Substitutions in a nanobody against a Flavobacterium DUF4168 protein

The starting design was a 122-residue nanobody, modelled against a mostly helical surface of a DUF4168 domain-containing protein from Flavobacterium. None of these binders was made or tested, so every structure and outcome here is a prediction.

The target sequence: MKNFLVVGILFFSLVSFAQKTTQATLTSPQTTKSAGIDVKKVESNLEELSTVLTLTEQQRESFKELFTTKYRLLNEATGGSEERKEIIYQTIARKIEASIPADQFEKLKANKEVFHNITH

The starting nanobody, numbered sequentially along its chain: QVQLVESGGGLVQAGGSLRLSCAASGRTSSIRTMGWFRQAPGKERDIVAAIFVSDGKTYYADSVKGRFTISRDNAKNTVYLQMNSLKPEDTAVYYCNAIYFDSAYGNDGESWGQGTQVTVSS

Here is the predicted structure of the unmutated complex.
Amino acid sequence: MKNFLVVGILFFSLVSFAQKTTQATLTSPQTTKSAGIDVKKVESNLEELSTVLTLTEQQRESFKELFTTKYRLLNEATGGSEERKEIIYQTIARKIEASIPADQFEKLKANKEVFHNITH
Amino acid sequence: QVQLVESGGGLVQAGGSLRLSCAASGRTSSIRTMGWFRQAPGKERDIVAAIFVSDGKTYYADSVKGRFTISRDNAKNTVYLQMNSLKPEDTAVYYCNAIYFDSAYGNDGESWGQGTQVTVSS
């Protein structure tokens, strides 16, 4: 079951992606050419973010790519320590901070549950 | 893309010190995080230390806290790992790592160096 997000077809200027296929792991997100990126998890992050911030369409697309990148990095860290994942979490948190005005970031950070879910 | 070249590895006696360097080149302005990982024989590659470019904060694995220091020369896009009070269990290949982002398309980039061997004799 592969959901190919045909992002490249939407933009022929999109640089190539080259993702490995994860082995059939029995219990977790299905693999795709997007290397096991679970679109439901990305959409969940966007929905939760939207409960705290009002996003423009452009912001929504930007955050969609950010969360896709988060899960790709986390998938590549599978089998590594929680300490390695911690680096990813903190990098994503700083990326979110740089993407929005400071007052919006403080509002987001004050919602600890949402902030945890979108950075982890 | 970002390319990473490590240097500074070698053989050192237990209790000694060593300083690793990692020079980044290429699209370095997009680097968000730089760090050091290590892989001992028969083990997975794992985090040693990291530094976050935006605020200069650092992260250390528990096994190296108080002995290792990561620092970054912002002007040279180079990170250093000062390793003090070295132990035989610090013996590993040390890899430099960088995480970088493209704000328009969330372009992921995780780049690895080829590694530098550190051997700590008892």
């Amino acid at each position: 079951m592969k959901n190919f997000l045909v992002v490249g077809i939407l933009f022929f200027s999109l640089v190539s992606f080259a993702q490995k296929t994860t082995q059939a792991t029995l219990t977790s997100p299905q693999t795709t050419k997007s290397a096991g990126i679970d679109v439901k998890k990305v959409e969940s992050n966007l929905e939760e973010l939207s409960t705290v911030l009002t996003l423009t369409e452009q912001q929504r697309e930007s955050f969609k790519e950010l969360f896709t990148t988060k899960y790709r990095l986390l998938n590549e860290a599978t089998g590594g320590s929680e300490e390695r994942k911690e680096i990813i979490y903190q990098t994503i948190a700083r990326k979110i901070e740089a993407s929005i005005p400071a007052d919006q970031f403080e509002k987001l950070k004050a919602n600890k549950e949402v902030f945890h879910n979108i950075t982890h | 893309q970002v390319q990473l070249v490590e240097s500074g590895g070698g053989l050192v006696q237990a209790g000694g010190s060593l300083r690793l360097s990692c020079a980044a080149s290429g699209r370095t302005s997009s680097i968000r995080t730089m760090g050091w990982f290590r892989q001992a024989p028969g083990k997975e590659r794992d985090i040693v230390a990291a530094i976050f470019v935006s605020d200069g904060k650092t992260y250390y694995a528990d096994s190296v806290k108080g002995r290792f220091t990561i620092s970054r020369d912002n002007a040279k896009n180079t990170v250093y790992l000062q390793m003090n009070s070295l132990k035989p269990e610090d013996t590993a290949v040390y890899y430099c790592n960088a995480i970088y982002f493209d704000s328009a398309y969330g372009n992921d980039g995780e780049s690895w160096g080829q590694g530098t061997q550190v051997t700590v004799s008892s």

The binder's I47, A50, F52 and Y59 gathered around target I87. Binder T33 hydrogen-bonded to target T91, while F101 in CDR3 lay against target T69, T91, I92 and K95. Salt bridges joined binder D55 to target R94 and binder E110 to target R84. Each candidate was built on the best design so far, which we will call the template.

1. We begin with K57→I in CDR2, where the lysine only grazed target R94. With this substitution, the predicted association deteriorated sharply. No reliable pose emerged, and so faint a contact hardly explained the loss. The starting design remained the template.

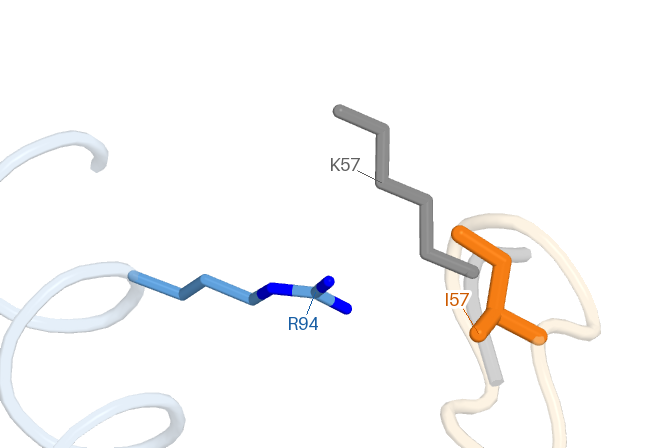
K57→I beside target R94, with the old side chain gray, the new one orange and the target's residues blue. These views use one predicted model apiece and draw its polar contacts as dashes; some don't hold up in repeat predictions, and the text doesn't count them.

2. This candidate combined S30→F in CDR1 with K57→I. The serine had no lasting contact, and the lysine grazed target R94. Were the binder to take on both, the prediction ran, binding would improve greatly, and the pair entered the template. F30 found no steady partner and I57 still only brushed the arginine, but binder I99 now met target T91, and binder D108 gained a backbone hydrogen bond to target R72 while nearing the like-charged target E65. Only S30→F distinguished this candidate from the first, so it made the difference, perhaps by altering how the loops sat.

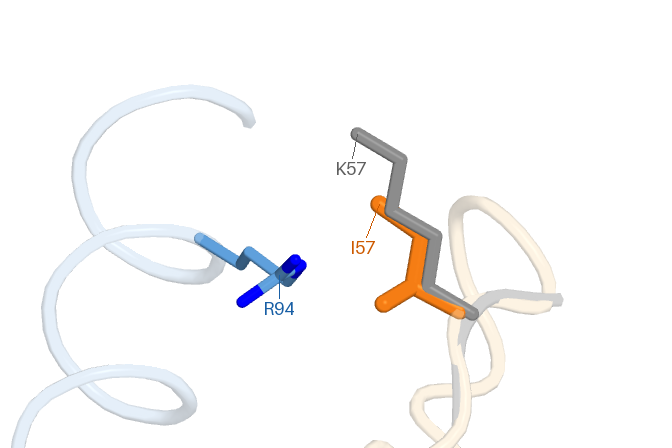
K57→I near target R94, with the old binder laid onto the new pose.

3. D55→L replaced the CDR2 aspartate that rested against target R94 and formed a salt bridge with it. For this variant, the interface was predicted to bind far worse. No dependable pose was found. Leucine is similar in shape but uncharged, so the lost charge pairing was a likely cause.

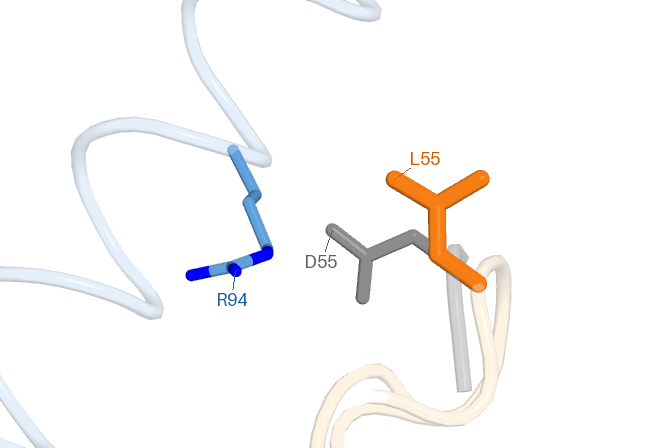
D55→L and target R94, with the variant laid onto the earlier pose.

4. A50→L and I57→V came together in CDR2, where the alanine sat against target I87 and the isoleucine skimmed target R94. Carrying both, the modelled complex appeared far less stable than the template. Its pose was unresolved. Leucine may have overcrowded the cluster around target I87, although neither substitution was tried alone.

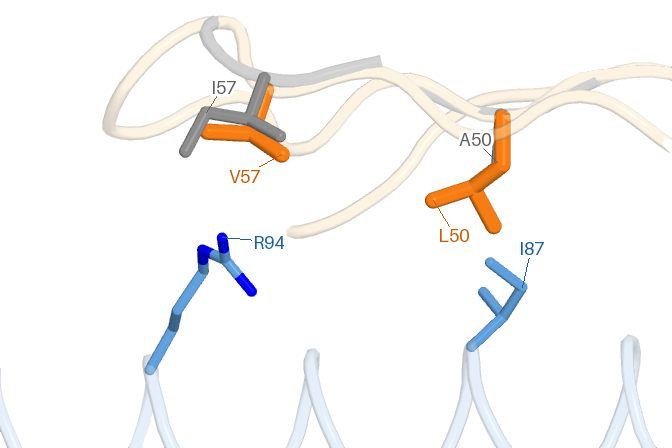
A50→L and I57→V with target I87 and R94, the variant placed on the earlier pose.

5. A104→G removed a methyl group from a CDR3 residue with no steady target contact. In the prediction, this variant seemed to bind more strongly than the template, and it was carried forward. G104 lightly touched target E65, while binder S103 lost its packing there. Glycine's backbone freedom may have let the loop settle more comfortably.

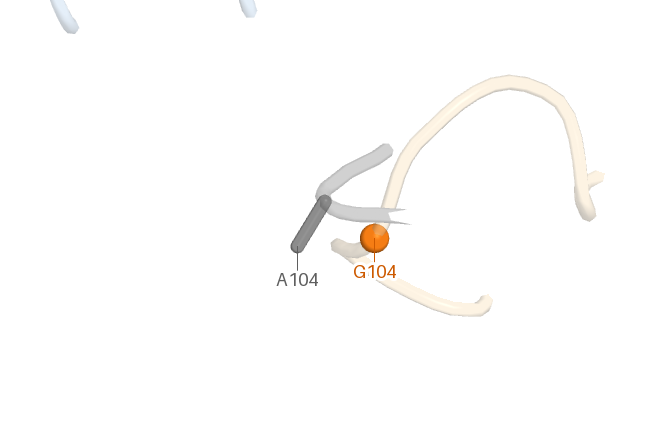
A104→G, with no target residue near enough to draw.

6. S54→H put a ring on a CDR2 position that had only brushed target R94. When it was introduced, predicted binding held steady, and the template was retained. The pose shifted and the histidine found no lasting partner, suggesting that this side chain contributed little.

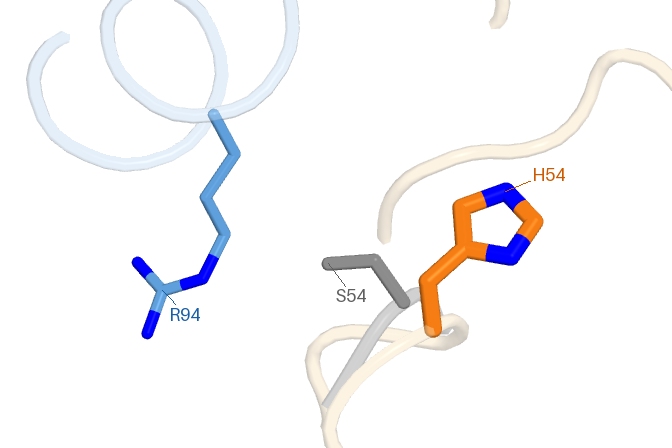
S54→H beside target R94.

7. G104→S added a side chain where the binder's glycine skimmed target E65. With it, the modelled association deteriorated greatly. The serine made no steady contact and the pose moved: binder R32 reached target T91, but binder I99 left that residue, and binder D108 lost its hold on target T69. The loop may have needed a conformation that glycine adopts most easily.

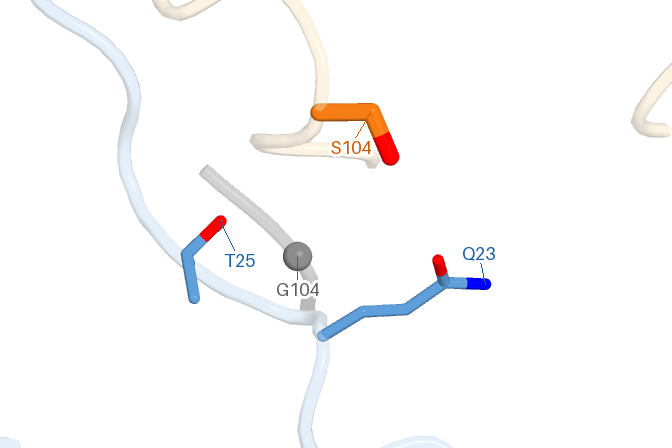
G104→S with target Q23 and T25, the old binder laid onto the new pose.

8. Next came S54→G with E110→S. The serine grazed target R94, while the CDR3 glutamate touched target L73 and formed a salt bridge with target R84. Were the binder to take on both, the computed result would be essentially unchanged binding, so neither was kept. G54 had no steady contact, and S110 hydrogen-bonded to target E76. That bond, and the removal of an acid near an acid, may have offset the lost bridge.

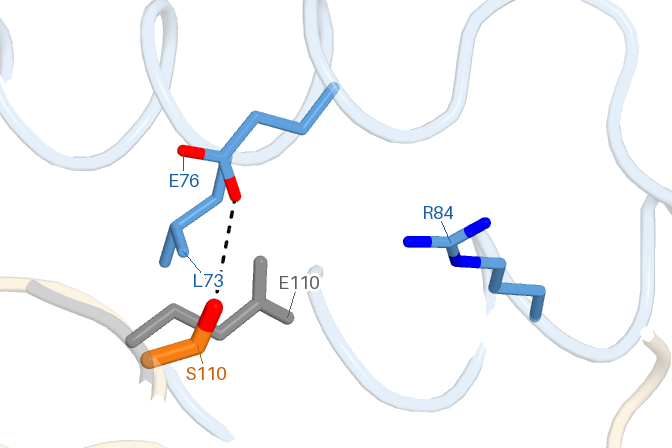
E110→S among target L73, E76 and R84.

9. S54→R placed a positive charge where the binder's serine lightly met target R94. For this variant, the interface was predicted to bind much as before, and the template stayed. The new arginine had no steady partner. Binder W112 gained packing against target R84 and binder D55 lost packing against target R94, possibly an even trade.

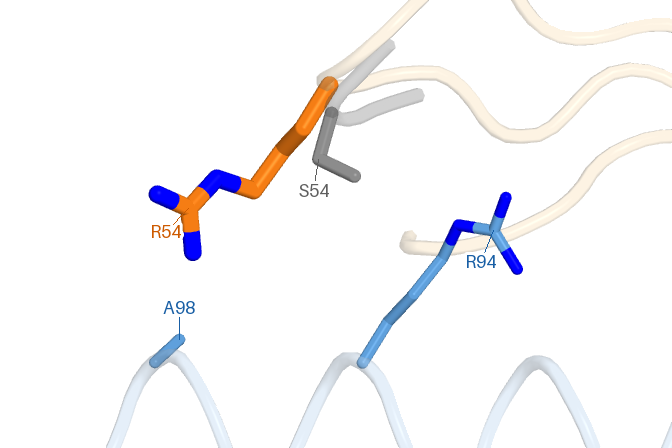
S54→R near target R94 and A98.

10. T33→Q lengthened a CDR1 residue that both touched and hydrogen-bonded to target T91. Carrying it, the modelled complex appeared less stable than the template. Glutamine lay against target I87 and T91 without the hydrogen bond. In the shifted pose, binder F52 reached target T91 and binder I99 reached target L73, but the extra packing apparently could not replace threonine's compact, polar fit.

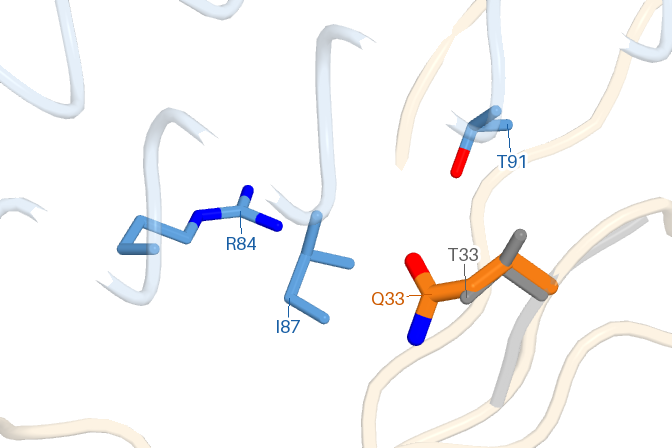
T33→Q with target R84, I87 and T91.

11. S54→Q again changed the CDR2 serine at the edge of target R94. This variant seemed, by computation, to bind about as strongly as the template and was not adopted. Glutamine leaned on target R94 and hydrogen-bonded to target E97. Such peripheral bonds may earn little because water competes for them.

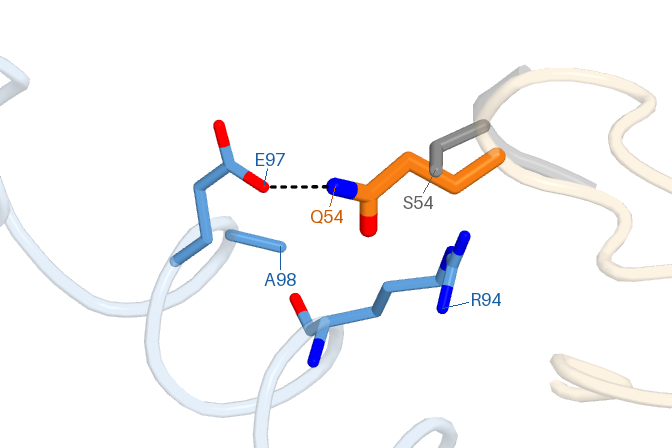
S54→Q with target R94, E97 and A98.

12. D108→N neutralized a CDR3 aspartate near the acidic target E65. It had touched and hydrogen-bonded to target T69, with a backbone hydrogen bond to target R72. When asparagine was introduced, predicted binding held steady, and the template stood. Those contacts all survived, so relieving the charge repulsion was apparently not enough by itself.

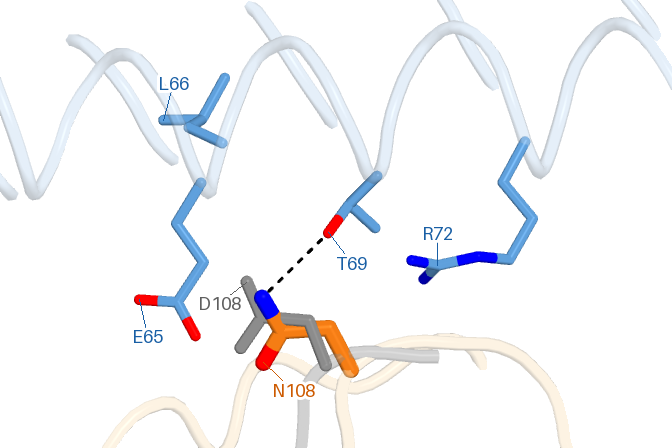
D108→N among target E65, L66, T69 and R72.

13. T33→N came with E110→M. The binder's threonine had touched and bonded to target T91, and its glutamate had engaged target L73 and R84. With both substitutions, the predicted association deteriorated severely. N33 kept only the hydrogen bond, and M110 only the packing against target L73. As the pose shifted, binder F52 met target T91 and binder F101 traded target I92 for L66. The lost threonine packing, the lost salt bridge or both could have been responsible.

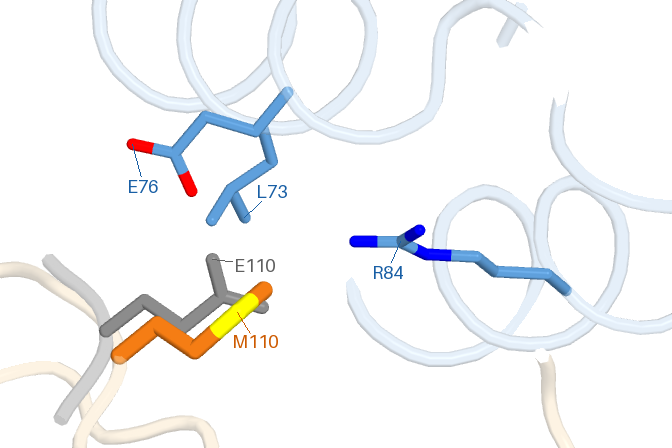
E110→M with target L73, E76 and R84.

14. I57→D put an acid where the CDR2 isoleucine skimmed target R94. Were the binder to take it on, no real change in binding would be expected, so isoleucine stayed. The aspartate formed a salt bridge with that arginine, perhaps adding little because binder D55 already supplied one.

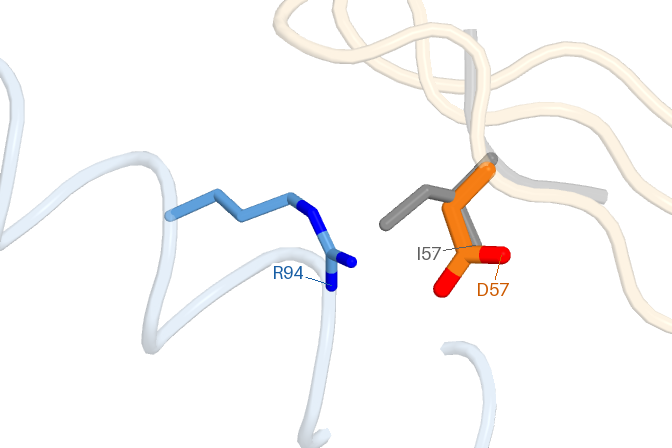
I57→D beside target R94.

15. G104→D replaced the CDR3 glycine that brushed target E65. For this variant, the modelled interface bound far worse. The aspartate had no steady contact, and the pose moved. Binder R32 gained target T91 and K95, and binder N107 bonded to target T69, but binder I99 and F101 both left target T91, and F101 also left target T69. As with serine, restricting the loop seemed the likely cost.

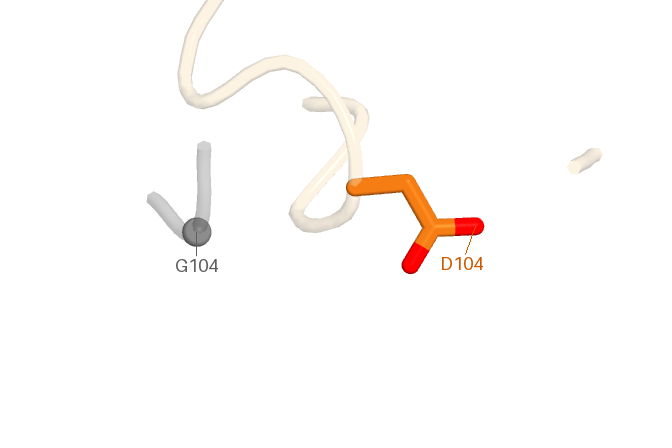
G104→D, with the old binder laid onto the new pose and no target residue near enough to draw.

16. I99→L moved the branch point of a CDR3 side chain resting on target T91. Carrying it, the computed complex appeared about as stable as the template, which was retained. Leucine kept that contact and added target L73, and binder F101 reached target L66. Binder D108 lost its hydrogen bond to target T69, possibly cancelling those gains.

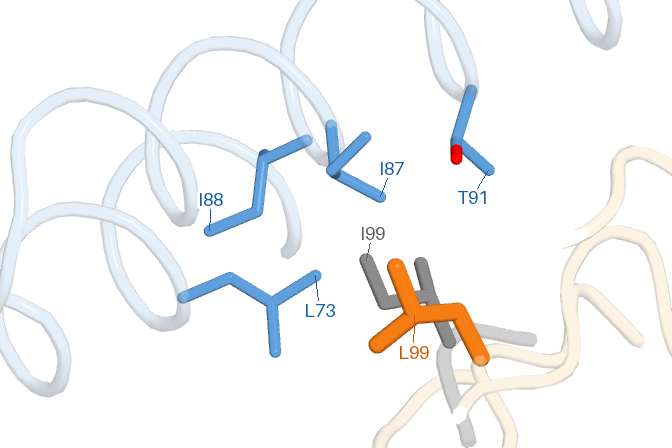
I99→L among target L73, I87, I88 and T91.

17. F52→L was paired with D108→R. The CDR2 ring had spanned target I87, Q90 and R94, while the CDR3 aspartate held target T69 and R72. This variant seemed, in the prediction, to bind far less strongly than the template. No trustworthy pose remained. Leucine may have covered too little surface, or arginine may have been too bulky and positive beside target R72, but the two effects could not be separated.

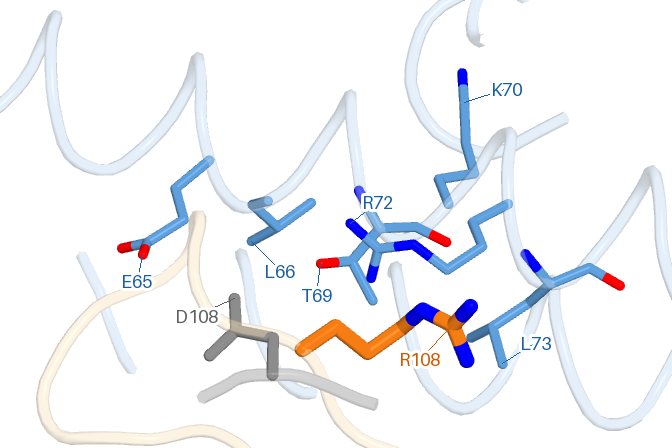
D108→R with target E65, L66, T69, K70, R72 and L73, the variant laid onto the earlier pose.

18. D108→S shortened the binder aspartate that sat near target E65 and bonded to target T69 and R72. When it was introduced, predicted binding improved, and this candidate became the template. Serine kept the packing against target T69 and the backbone bond to target R72, shedding the other hydrogen bond and the charge repulsion. Since neutral asparagine had brought no gain, serine's smaller size probably mattered.

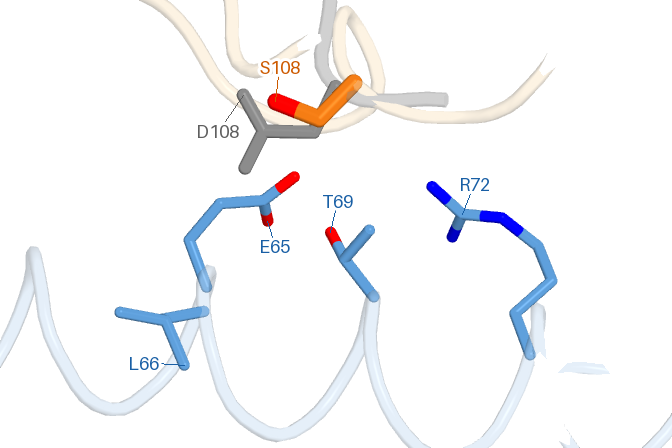
D108→S among target E65, L66, T69 and R72.

The best design overall carried S30→F, K57→I, A104→G and D108→S. Its interface was modelled with confidence, and it was predicted to bind far better than the start.

Its sequence: QVQLVESGGGLVQAGGSLRLSCAASGRTSFIRTMGWFRQAPGKERDIVAAIFVSDGITYYADSVKGRFTISRDNAKNTVYLQMNSLKPEDTAVYYCNAIYFDSGYGNSGESWGQGTQVTVSS

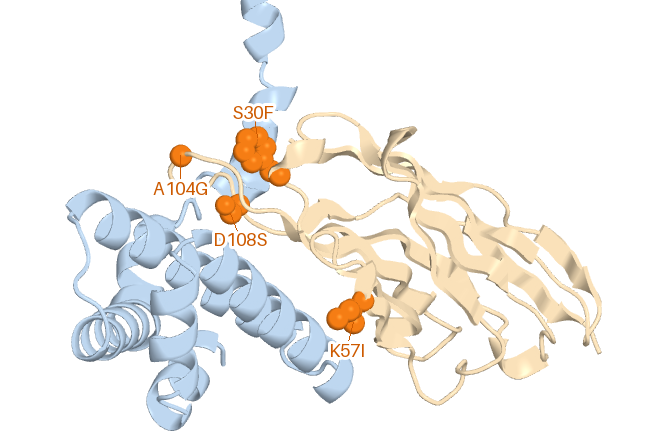
The whole final complex, with the target pale blue, the binder pale orange and the side chains that differ from the start as orange spheres.

So what did this target want? The predictions favored a hydrophobic cluster around target I87, made of binder I47, F52, Y59 and a small A50, with binder I99 and F101 covering target T91. On the binder, they also favored threonine at 33 to fit and bond to target T91, aspartate at 55 facing target R94, glycine at 104 and a small, neutral serine at 108. Binder F30 helped alongside I57, though no contact of its own explained why.

Binder position 54 tolerated varied side chains, and extra contacts from binder positions 54, 57 and 99 brought no predicted gain. The predictions argued against a side chain at binder position 104, a longer one at 33 or leucine in place of the acid at 55. They also disfavored three pairs whose members were never separated: A50→L with I57→V, T33→N with E110→M, and F52→L with D108→R.